The target is DNA-directed RNA polymerase subunit Rpo6 from the TACK group.

Target sequence: MLIGPSKLTRFERARIVGARALQISMGAPILIELSEKLTSPIDIAIKELEIGILPITIRRTLPDGTYQDIPLKWLLEES

Starting antibody Fv, with heavy (HC) and light (LC) chains each numbered sequentially: VH: QVQLVQSGAEVKKPGASVKVSCKAFGYNFTKRRIHWVRQAPGQGLEWVGWIRPDNGGTNYAQKFQGRVTMTRDTSISTAYMELSRLRSDDTAVYYCARLPTSTDAEAIWGQGTMVTVSS VL: DIQMTQSPSSVSASVGDRVTIACRASESVEDELNWYQQRPGKAPQLLIYAASSLYSGVPSRFSGSGSGTDFTLTINSLQPEDFATYYCQQTAYYPYTFGGGTKLEIK

Structure prediction before any mutation:
């Protein structure tokens, strides 16, 4: 059984977007098709998260130190 | 138009397994999780788990871990739930369902499949 | 696991009455709370999602309120077709859990 909340938390979401936006600003390949209106690294990262293209695993740790690595896509709504 | 249609009632002996099917109509089967929920006669509802049809990923309630297996066949838009080592307290109606989400509130339940486990 | 406690377990009321059903979560579920109606021999049907959002096609006499741990389903001007069992469900944490149900009998 997956541990923790059934959805991506606001804290987890912010961490993912921040880390990805930094990668983009440093020149990492962008995983989506850009439009004229998607120029900010933060906005690009948000879009990448929303469509579920990011190949990221989220680690959730219980108080006893045990943990579960959860594919990001399992915490997102299907779209 | 959107519906989930389940396989027919089953009668099983303790120790056997049962596999219930749930066929989706009227929407892209791979777009939404299929949940399984059961209801013992005269009792409330109990969540069994879900499957993601797009990748086959599953999440089971701890109570069923090790006895339940959820699968799907995307070519026929069908989800399956198999419950093994059946016992009398597994007697219930088993439902498949699409549950509401923040981005898509549409909720669809199958008609239910009665599984009776009797000695 | 989050326990969902419904009260009352049954209620008898007359057509035209206002009925309230309570659901309490053992921990905060924020607004991740659904209400279902189940008629005898039928699958549950969604009434309310996200604590207070009315599902499409559900009569406006049904309403939901609350957040966190305390939730209420209200049926204004009870109709004969409202004879059923009502369940709350939280979807904030796994396993998803349901209340024990409230059977509404029309007097």
């Amino acid at each position: 059984m997956l541990i923790g909340p059934s959805k991506l938390t606001r804290f987890e979401r912010a961490r993912i977007v921040g880390a990805r936006a930094l990668q983009i600003s440093m020149g990492a390949p962008i995983l989506i098709e850009l439009s004229e209106k998607l120029t900010s690294p933060i906005d690009i990262a948000i879009k990448e998260l929303e469509i579920g293209i990011l190949p990221i695993t989220i680690r959730r740790t219980l108080p006893d130190g045990t943990y579960q690595d959860i594919p990001l896509k399992w915490l997102l709504e299907e779209s | 138009q959107v519906q989930l249609v389940q396989s027919g009632a089953e009668v099983k002996k303790p120790g056997a397994s049962v596999k219930v099917s749930c066929k989706a109509f009227g929407y892209n089967f791979t777009k939404r999780r299929i949940h399984w929920v059961r209801q013992a006669p005269g009792q409330g509802l109990e969540w069994v788990g879900w499957i993601r049809p797009d990748n086959g990923g599953t999440n089971y309630a701890q109570k069923f871990q090790g006895r339940v297996t959820m699968t799907r066949d995307t070519s026929i838009s069908t989800a399956y739930m198999e419950l093994s080592r059946l016992r009398s307290d597994d007697t219930a109606v088993y439902y498949c369902a699409r549950l509401p989400t923040s981005t898509d509130a549409e909720a669809i339940w199958g008609q239910g499949t009665m599984v009776t486990v009797s000695s | 696991d989050i326990q969902m406690t419904q009260s009352p377990s049954s209620v008898s009321a007359s057509v035209g009455d206002r009925v309230t059903i309570a659901c309490r979560a053992s921990e905060s579920v924020e607004d991740e709370l659904n209400w279902y109606q189940q008629r005898p021999g039928k699958a549950p049907q969604l009434l309310i999602y996200a604590a207070s959002s009315l599902y499409s096609g559900v009569p406006s006499r049904f309403s939901g309120s609350g957040s966190g741990t305390d939730f209420t389903l209200t049926i204004n001007s009870l109709q004969p077709e409202d004879f059923a069992t009502y369940y709350c469900q939280q979807t904030a944490y796994y396993p998803y859990t349901f209340g024990g149900g409230t059977k509404l009998e029309i007097k």

All structures and binding changes here come from computation rather than measurement.

What happens on changing LC tyrosine 94 to asparagine? In the starting design, this CDR-L3 ring rests against target Met1, Leu2 and Ser6.

Prediction: Computed binding goes down, and the start remains the working design. The variant cannot be placed reliably on the target, so its contacts are unknown. A small amide probably cannot cover the surface that the ring covers.

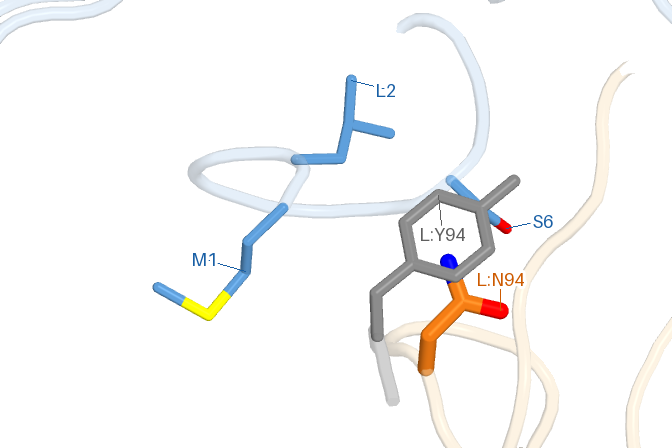
LC tyrosine 94 to asparagine beside target Met1, Leu2 and Ser6, with the old side chain gray, the new one orange and target residues blue. The close-ups each come from a single predicted structure, whose polar contacts are dashed; the text goes by what most predictions agree on, which may be fewer bonds.

What is the effect of HC glycine 57 to leucine? This CDR-H2 glycine only grazes target Trp74.

Prediction: The replacement sends computed binding down, and no dependable structure of the complex emerges. Leucine may crowd the site, or the loop may need a backbone shape that glycine adopts more easily.

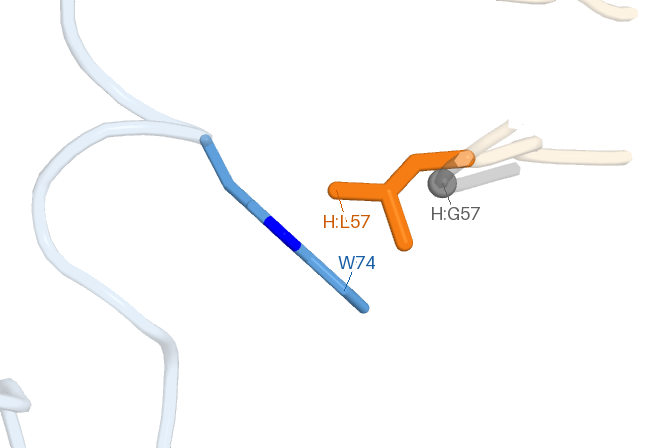
HC glycine 57 to leucine, with target Trp74.

How does the design respond to HC arginine 32 to glycine? The arginine, in CDR-H1, makes marginal contact with target Glu78.

Prediction: Computed binding goes down, with the new contacts unresolved. Opposite charges attract even without close packing, so the arginine may contribute from a distance. Glycine could also loosen the loop.

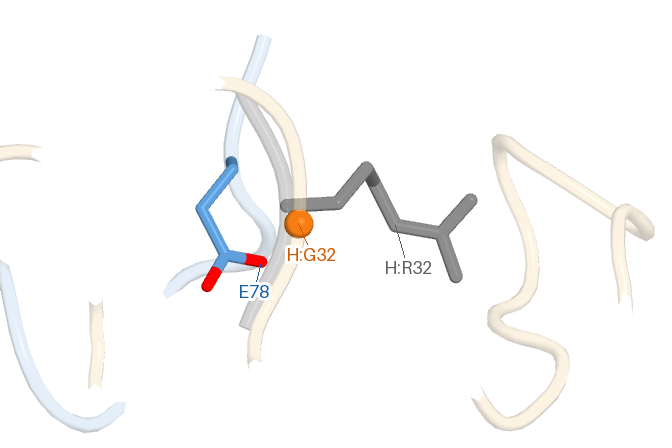
HC arginine 32 to glycine, with target Glu78.

What about HC arginine 33 to glutamate? This CDR-H1 arginine hydrogen-bonds to the backbone of target Trp74. It also holds target Glu78 through packing, a salt bridge and a hydrogen bond from its own backbone.

Prediction: With the charge reversed, computed binding goes down. The bound arrangement is uncertain, but glutamate would be expected to repel the target carboxylate that arginine attracts.

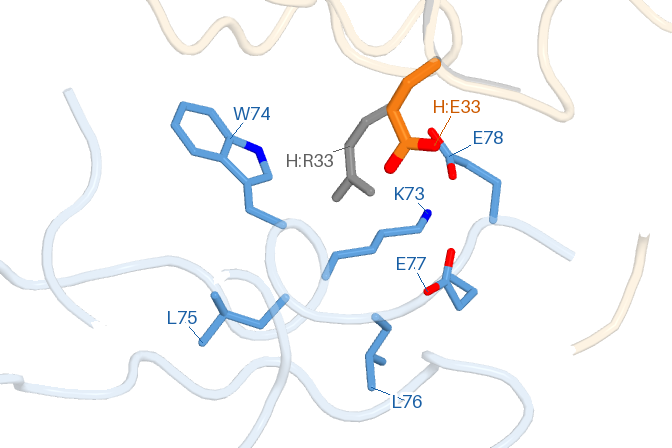
HC arginine 33 to glutamate, laid onto the earlier design's pose, with target Lys73 through Glu78.

How does LC tyrosine 94 to histidine fare? The tyrosine lies against target Met1, Leu2 and Ser6.

Prediction: Computed binding goes down, and the variant has no well-defined position on the target. Histidine is aromatic, but its smaller, more polar ring is probably a poorer match for the two nonpolar side chains.

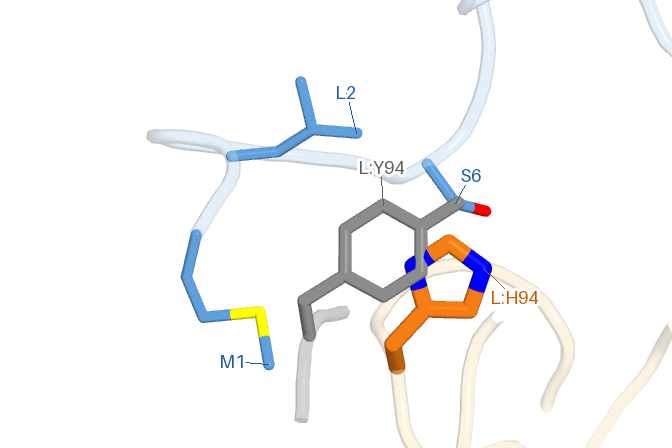
LC tyrosine 94 to histidine, with target Met1, Leu2 and Ser6.

What follows from HC serine 102 to phenylalanine? This CDR-H3 serine just brushes target Glu77.

Prediction: For this variant, computed binding goes down. Its contacts cannot be assigned with confidence, though a nonpolar ring seems an unsuitable neighbor for a charged carboxylate.

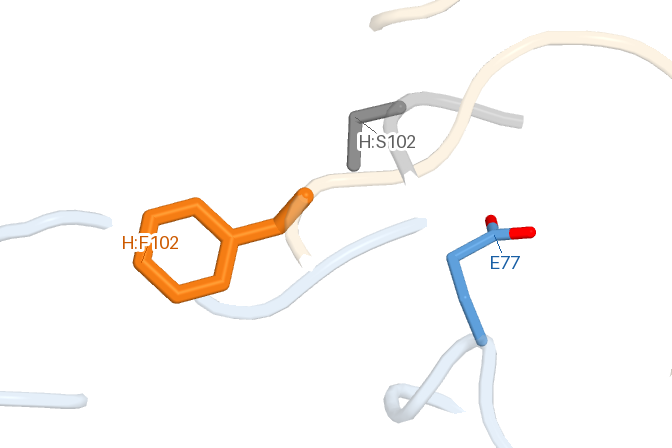
HC serine 102 to phenylalanine, with target Glu77.

What if HC arginine 32 to tyrosine is paired with HC asparagine 59 to leucine? The arginine lightly touches target Glu78. The asparagine, in CDR-H2, sits against target Leu2 and hydrogen-bonds to its backbone.

Prediction: Together they bring computed binding down and leave the complex poorly defined. Tyrosine lacks the positive charge and leucine cannot form a side-chain hydrogen bond. Either loss, or both, could be responsible.

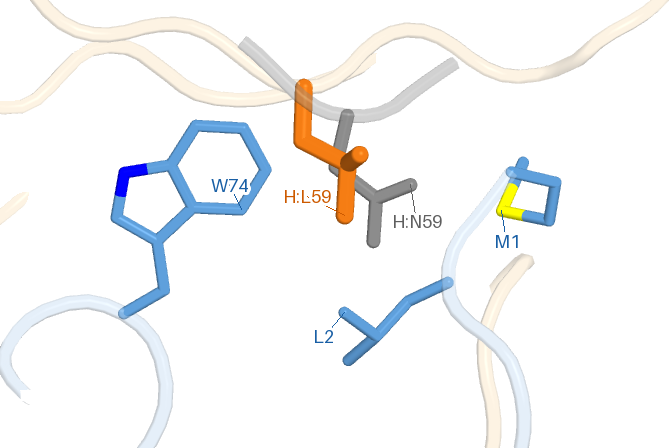
HC asparagine 59 to leucine, with target Met1, Leu2 and Trp74.

What comes of LC glutamate 32 to aspartate? This CDR-L1 glutamate forms a salt bridge with target Lys7.

Prediction: Computed binding goes up, and this variant becomes the working design. Aspartate keeps the salt bridge, while HC Arg32 now settles against target Glu78. The shorter side chain may hold the same charge pair with less flexibility to give up on binding.

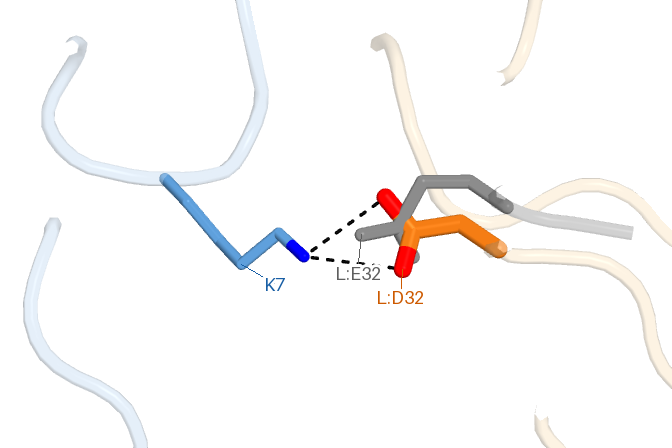
LC glutamate 32 to aspartate, with target Lys7.

How does the working design take HC glycine 57 to valine? The glycine is only just in contact with target Trp74.

Prediction: Computed binding goes down, so glycine stays. Valine packs against target Trp74, but HC Trp50 and Arg52 stop doing so, and HC Arg32 loses its packing with target Glu78. The added bulk appears to displace more useful contacts than it supplies.

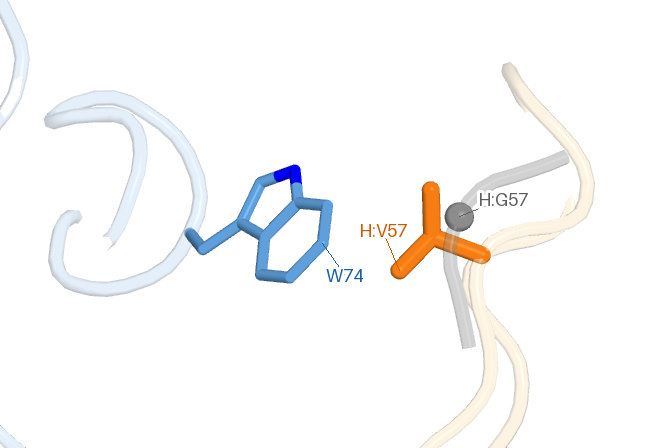
HC glycine 57 to valine, with target Trp74.

What does LC tyrosine 94 to methionine do? The tyrosine ring spans target Met1, Leu2 and Ser6.

Prediction: Computed binding goes down sharply, with no trustworthy structure to inspect. Taken with the asparagine and histidine variants, this suggests that the site needs a broad, rigid ring and that hydrophobicity alone is insufficient.

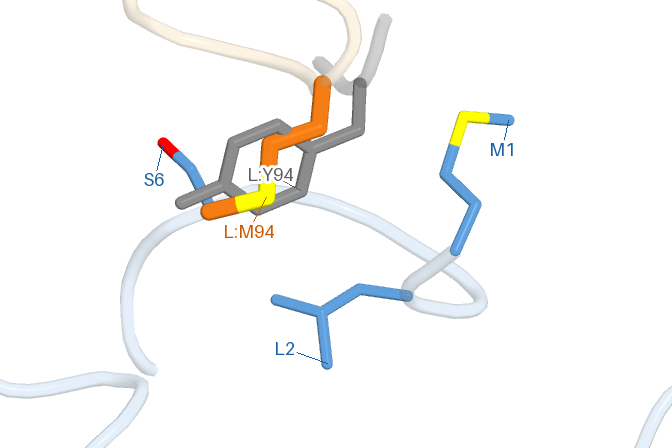
LC tyrosine 94 to methionine, with target Met1, Leu2 and Ser6.

What results from combining HC arginine 32 to tyrosine with HC arginine 33 to glutamate? In the working design, HC Arg32 lies against target Glu78 and Ser79. HC Arg33 bonds to the backbone of target Trp74 and grips target Glu78, partly through a salt bridge.

Prediction: The pair drives computed binding far down, and how the variant would sit is unclear. Removing two positive charges and adding a negative one likely works against the target's acidic tail, although the tyrosine's share is not isolated.

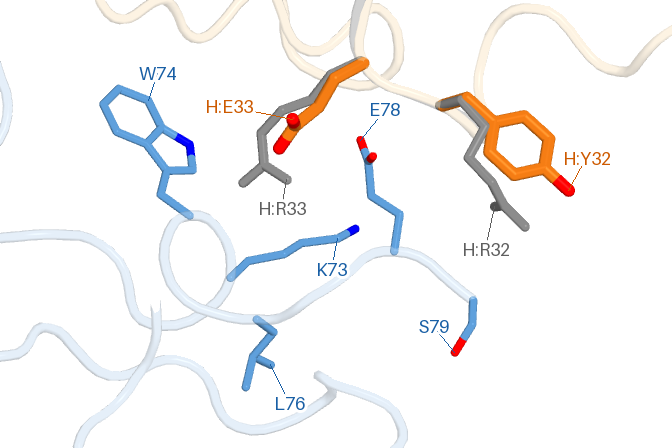
HC arginine 32 to tyrosine and arginine 33 to glutamate, laid onto the earlier design's pose, with target Lys73, Trp74, Leu76, Glu78 and Ser79.

Where does HC serine 102 to arginine lead? The serine now hydrogen-bonds to target Glu77 through both its backbone and its side chain.

Prediction: Computed binding holds about steady, and the working design keeps serine. Arginine retains the backbone bond, packs against target Glu77 and forms a salt bridge with it, while HC Arg32 gains one with target Glu78. However, the new positive charge also lies near target Lys7. That repulsion and the loss of serine's side-chain bond may cancel the gains.

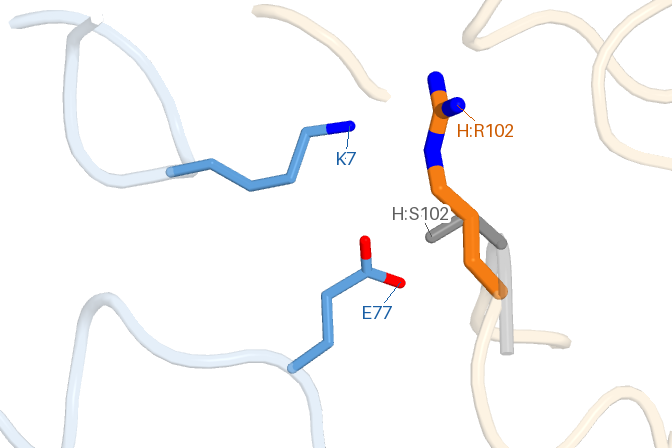
HC serine 102 to arginine, with target Lys7 and Glu77.

What is the effect of HC alanine 105 to proline? This CDR-H3 alanine has no lasting contact with the target.

Prediction: Computed binding goes up, and the proline joins LC Asp32 in the working design. It makes no consistent target contact either, but HC Arg32 gains a salt bridge with target Glu78. That bridge also appears in the preceding variant without a net benefit, so contacts alone do not settle the cause. Proline may stiffen the loop in a suitable shape.

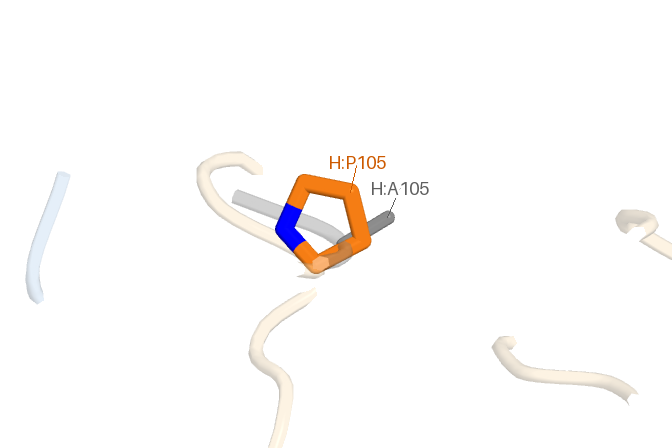
HC alanine 105 to proline, with no target residue near enough to draw.

How does LC proline 95 to tryptophan fare? This CDR-L3 proline rests against target Met1.

Prediction: Computed binding goes down steeply, and no reliable placement is found. Proline at this position often sets the turn of CDR-L3, so a bulky replacement may distort the loop and shift neighboring LC Tyr94.

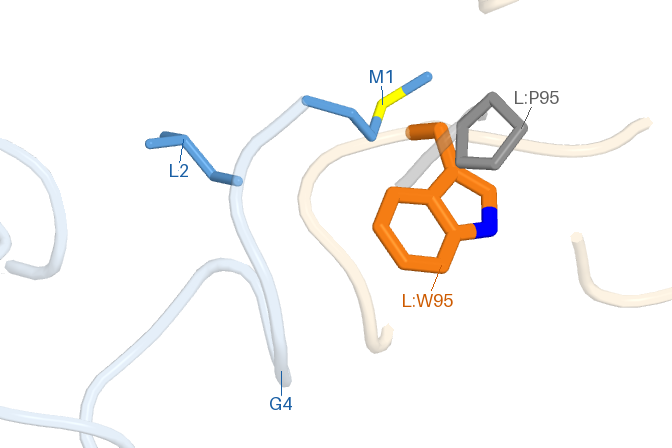
LC proline 95 to tryptophan, with target Met1, Leu2 and Gly4.

What happens with HC tryptophan 50 to valine? The CDR-H2 tryptophan touches both Leu2 and Trp74 of the target.

Prediction: The replacement takes computed binding down, as valine keeps hold of neither residue. Hydrogen bonds appear from HC Arg33 and Arg52 to the target backbone and between HC Asp54 and target Ser79. Meanwhile, target Glu78 loses its packing and salt bridge with HC Arg32 and its bond to the HC Arg33 backbone. The new polar contacts apparently cannot replace a ring that links two stretches of the target.

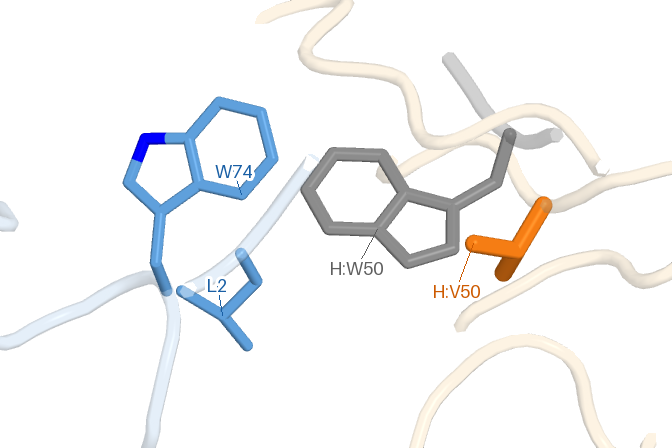
HC tryptophan 50 to valine, with target Leu2 and Trp74.

What if HC asparagine 28 to threonine comes with HC asparagine 55 to aspartate? The first asparagine, in CDR-H1, makes no regular target contact. The second, in CDR-H2, skims target Trp74.

Prediction: Computed binding goes up by a large margin, and both replacements enter the working design. HC Asp55 hydrogen-bonds to target Trp74, and HC Thr101 gains packing with target Glu78, while HC Thr28 has no steady partner. A carboxylate accepting a bond from the indole NH is a plausible cause, but neither replacement is tested alone.

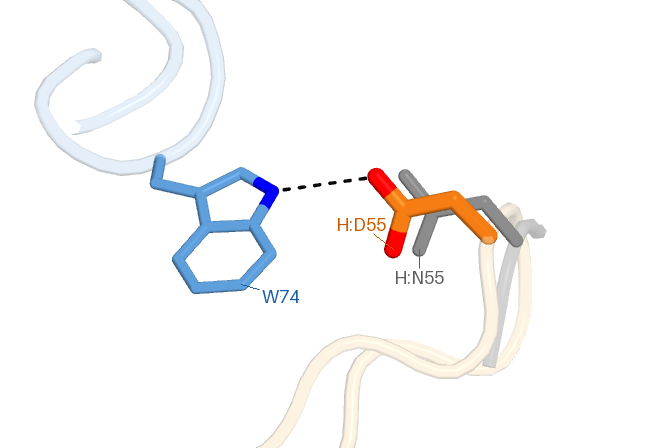
HC asparagine 55 to aspartate, with target Trp74.

In this background, what does HC glycine 57 to valine do? The glycine still makes only glancing contact with target Trp74.

Prediction: Computed binding goes far down. Valine again presses on target Trp74, and HC Arg52 meets target Lys73. However, HC Trp50 loses its packing with target Leu2 and Trp74, and HC Arg33 its salt bridge with target Glu78. As with the earlier replacements here, bulk seems to upset the surrounding fit.

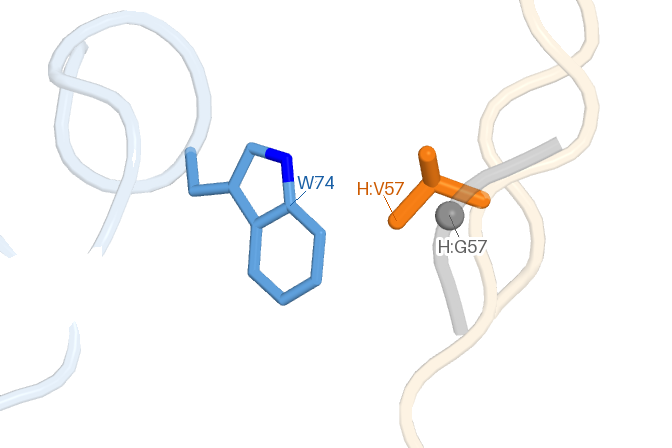
HC glycine 57 to valine, with target Trp74.

What comes of HC asparagine 59 to phenylalanine? The asparagine lies against target Leu2 and hydrogen-bonds to its backbone.

Prediction: This sends computed binding down a long way. The ring contacts target Leu2 and Trp74 but cannot make the hydrogen bond. HC Trp50 loses its packing with target Leu2, and HC Arg33 and Arg52 shift contacts from target Trp74 to Lys73. The extra nonpolar surface probably fails to repay the lost bond and the disturbed neighbors.

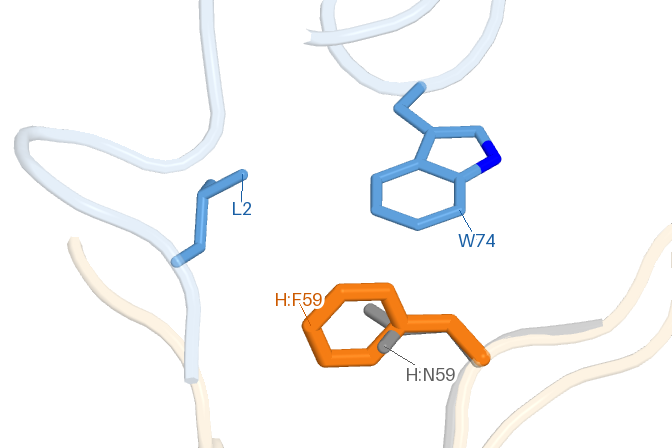
HC asparagine 59 to phenylalanine, with the old binder laid onto the new pose beside target Leu2 and Trp74.

The best design overall carries LC glutamate 32 to aspartate, HC alanine 105 to proline, HC asparagine 28 to threonine and HC asparagine 55 to aspartate. Its computed binding is far above that of the start, and its interface is predicted with moderate confidence.

Final sequence: VH: QVQLVQSGAEVKKPGASVKVSCKAFGYTFTKRRIHWVRQAPGQGLEWVGWIRPDDGGTNYAQKFQGRVTMTRDTSISTAYMELSRLRSDDTAVYYCARLPTSTDPEAIWGQGTMVTVSS VL: DIQMTQSPSSVSASVGDRVTIACRASESVEDDLNWYQQRPGKAPQLLIYAASSLYSGVPSRFSGSGSGTDFTLTINSLQPEDFATYYCQQTAYYPYTFGGGTKLEIK

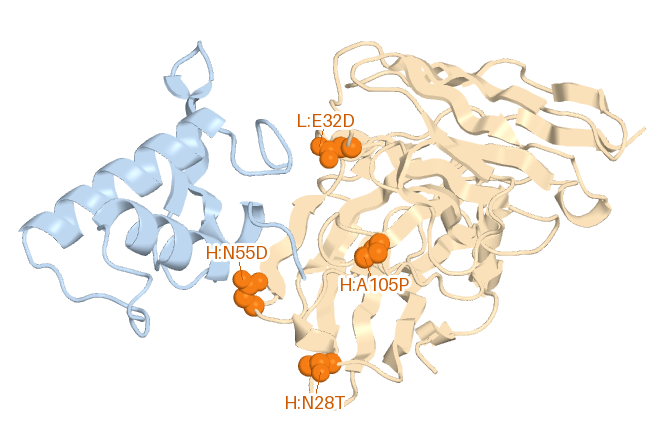
The whole final complex, with the target pale blue, the binder pale orange and side chains that differ from the start as orange spheres.

The predictions favor a binder that holds both ends of the target sequence. At the N-terminal end, they favor a broad aromatic ring at LC 94 and proline at LC 95 against the patch formed by target Met1 and Leu2. They also favor a small hydrogen-bonding amide at HC 59 for the backbone of target Leu2, and a short acidic side chain at LC 32 for target Lys7. The backbones of LC Thr91 and Ala92 hold target Ser6.

At the C-terminal end, the preferred arrangement surrounds target Trp74 with HC Trp50, Arg52 and Asp55, the last tested only alongside HC Thr28, while glycine at HC 57 leaves room. Arginines at HC 32 and 33 pair with target Glu78. Polar HC residues 101 to 104 line target Glu77 through Ser79, perhaps steadied by proline at HC 105.

The predictions disfavor negative charge at HC 33, bulk at HC 57 or LC 95, nonpolar rings at HC 59 or 102, and loss of the large rings at HC 50 and LC 94. An added contact is not expected to help if it displaces the ones around it.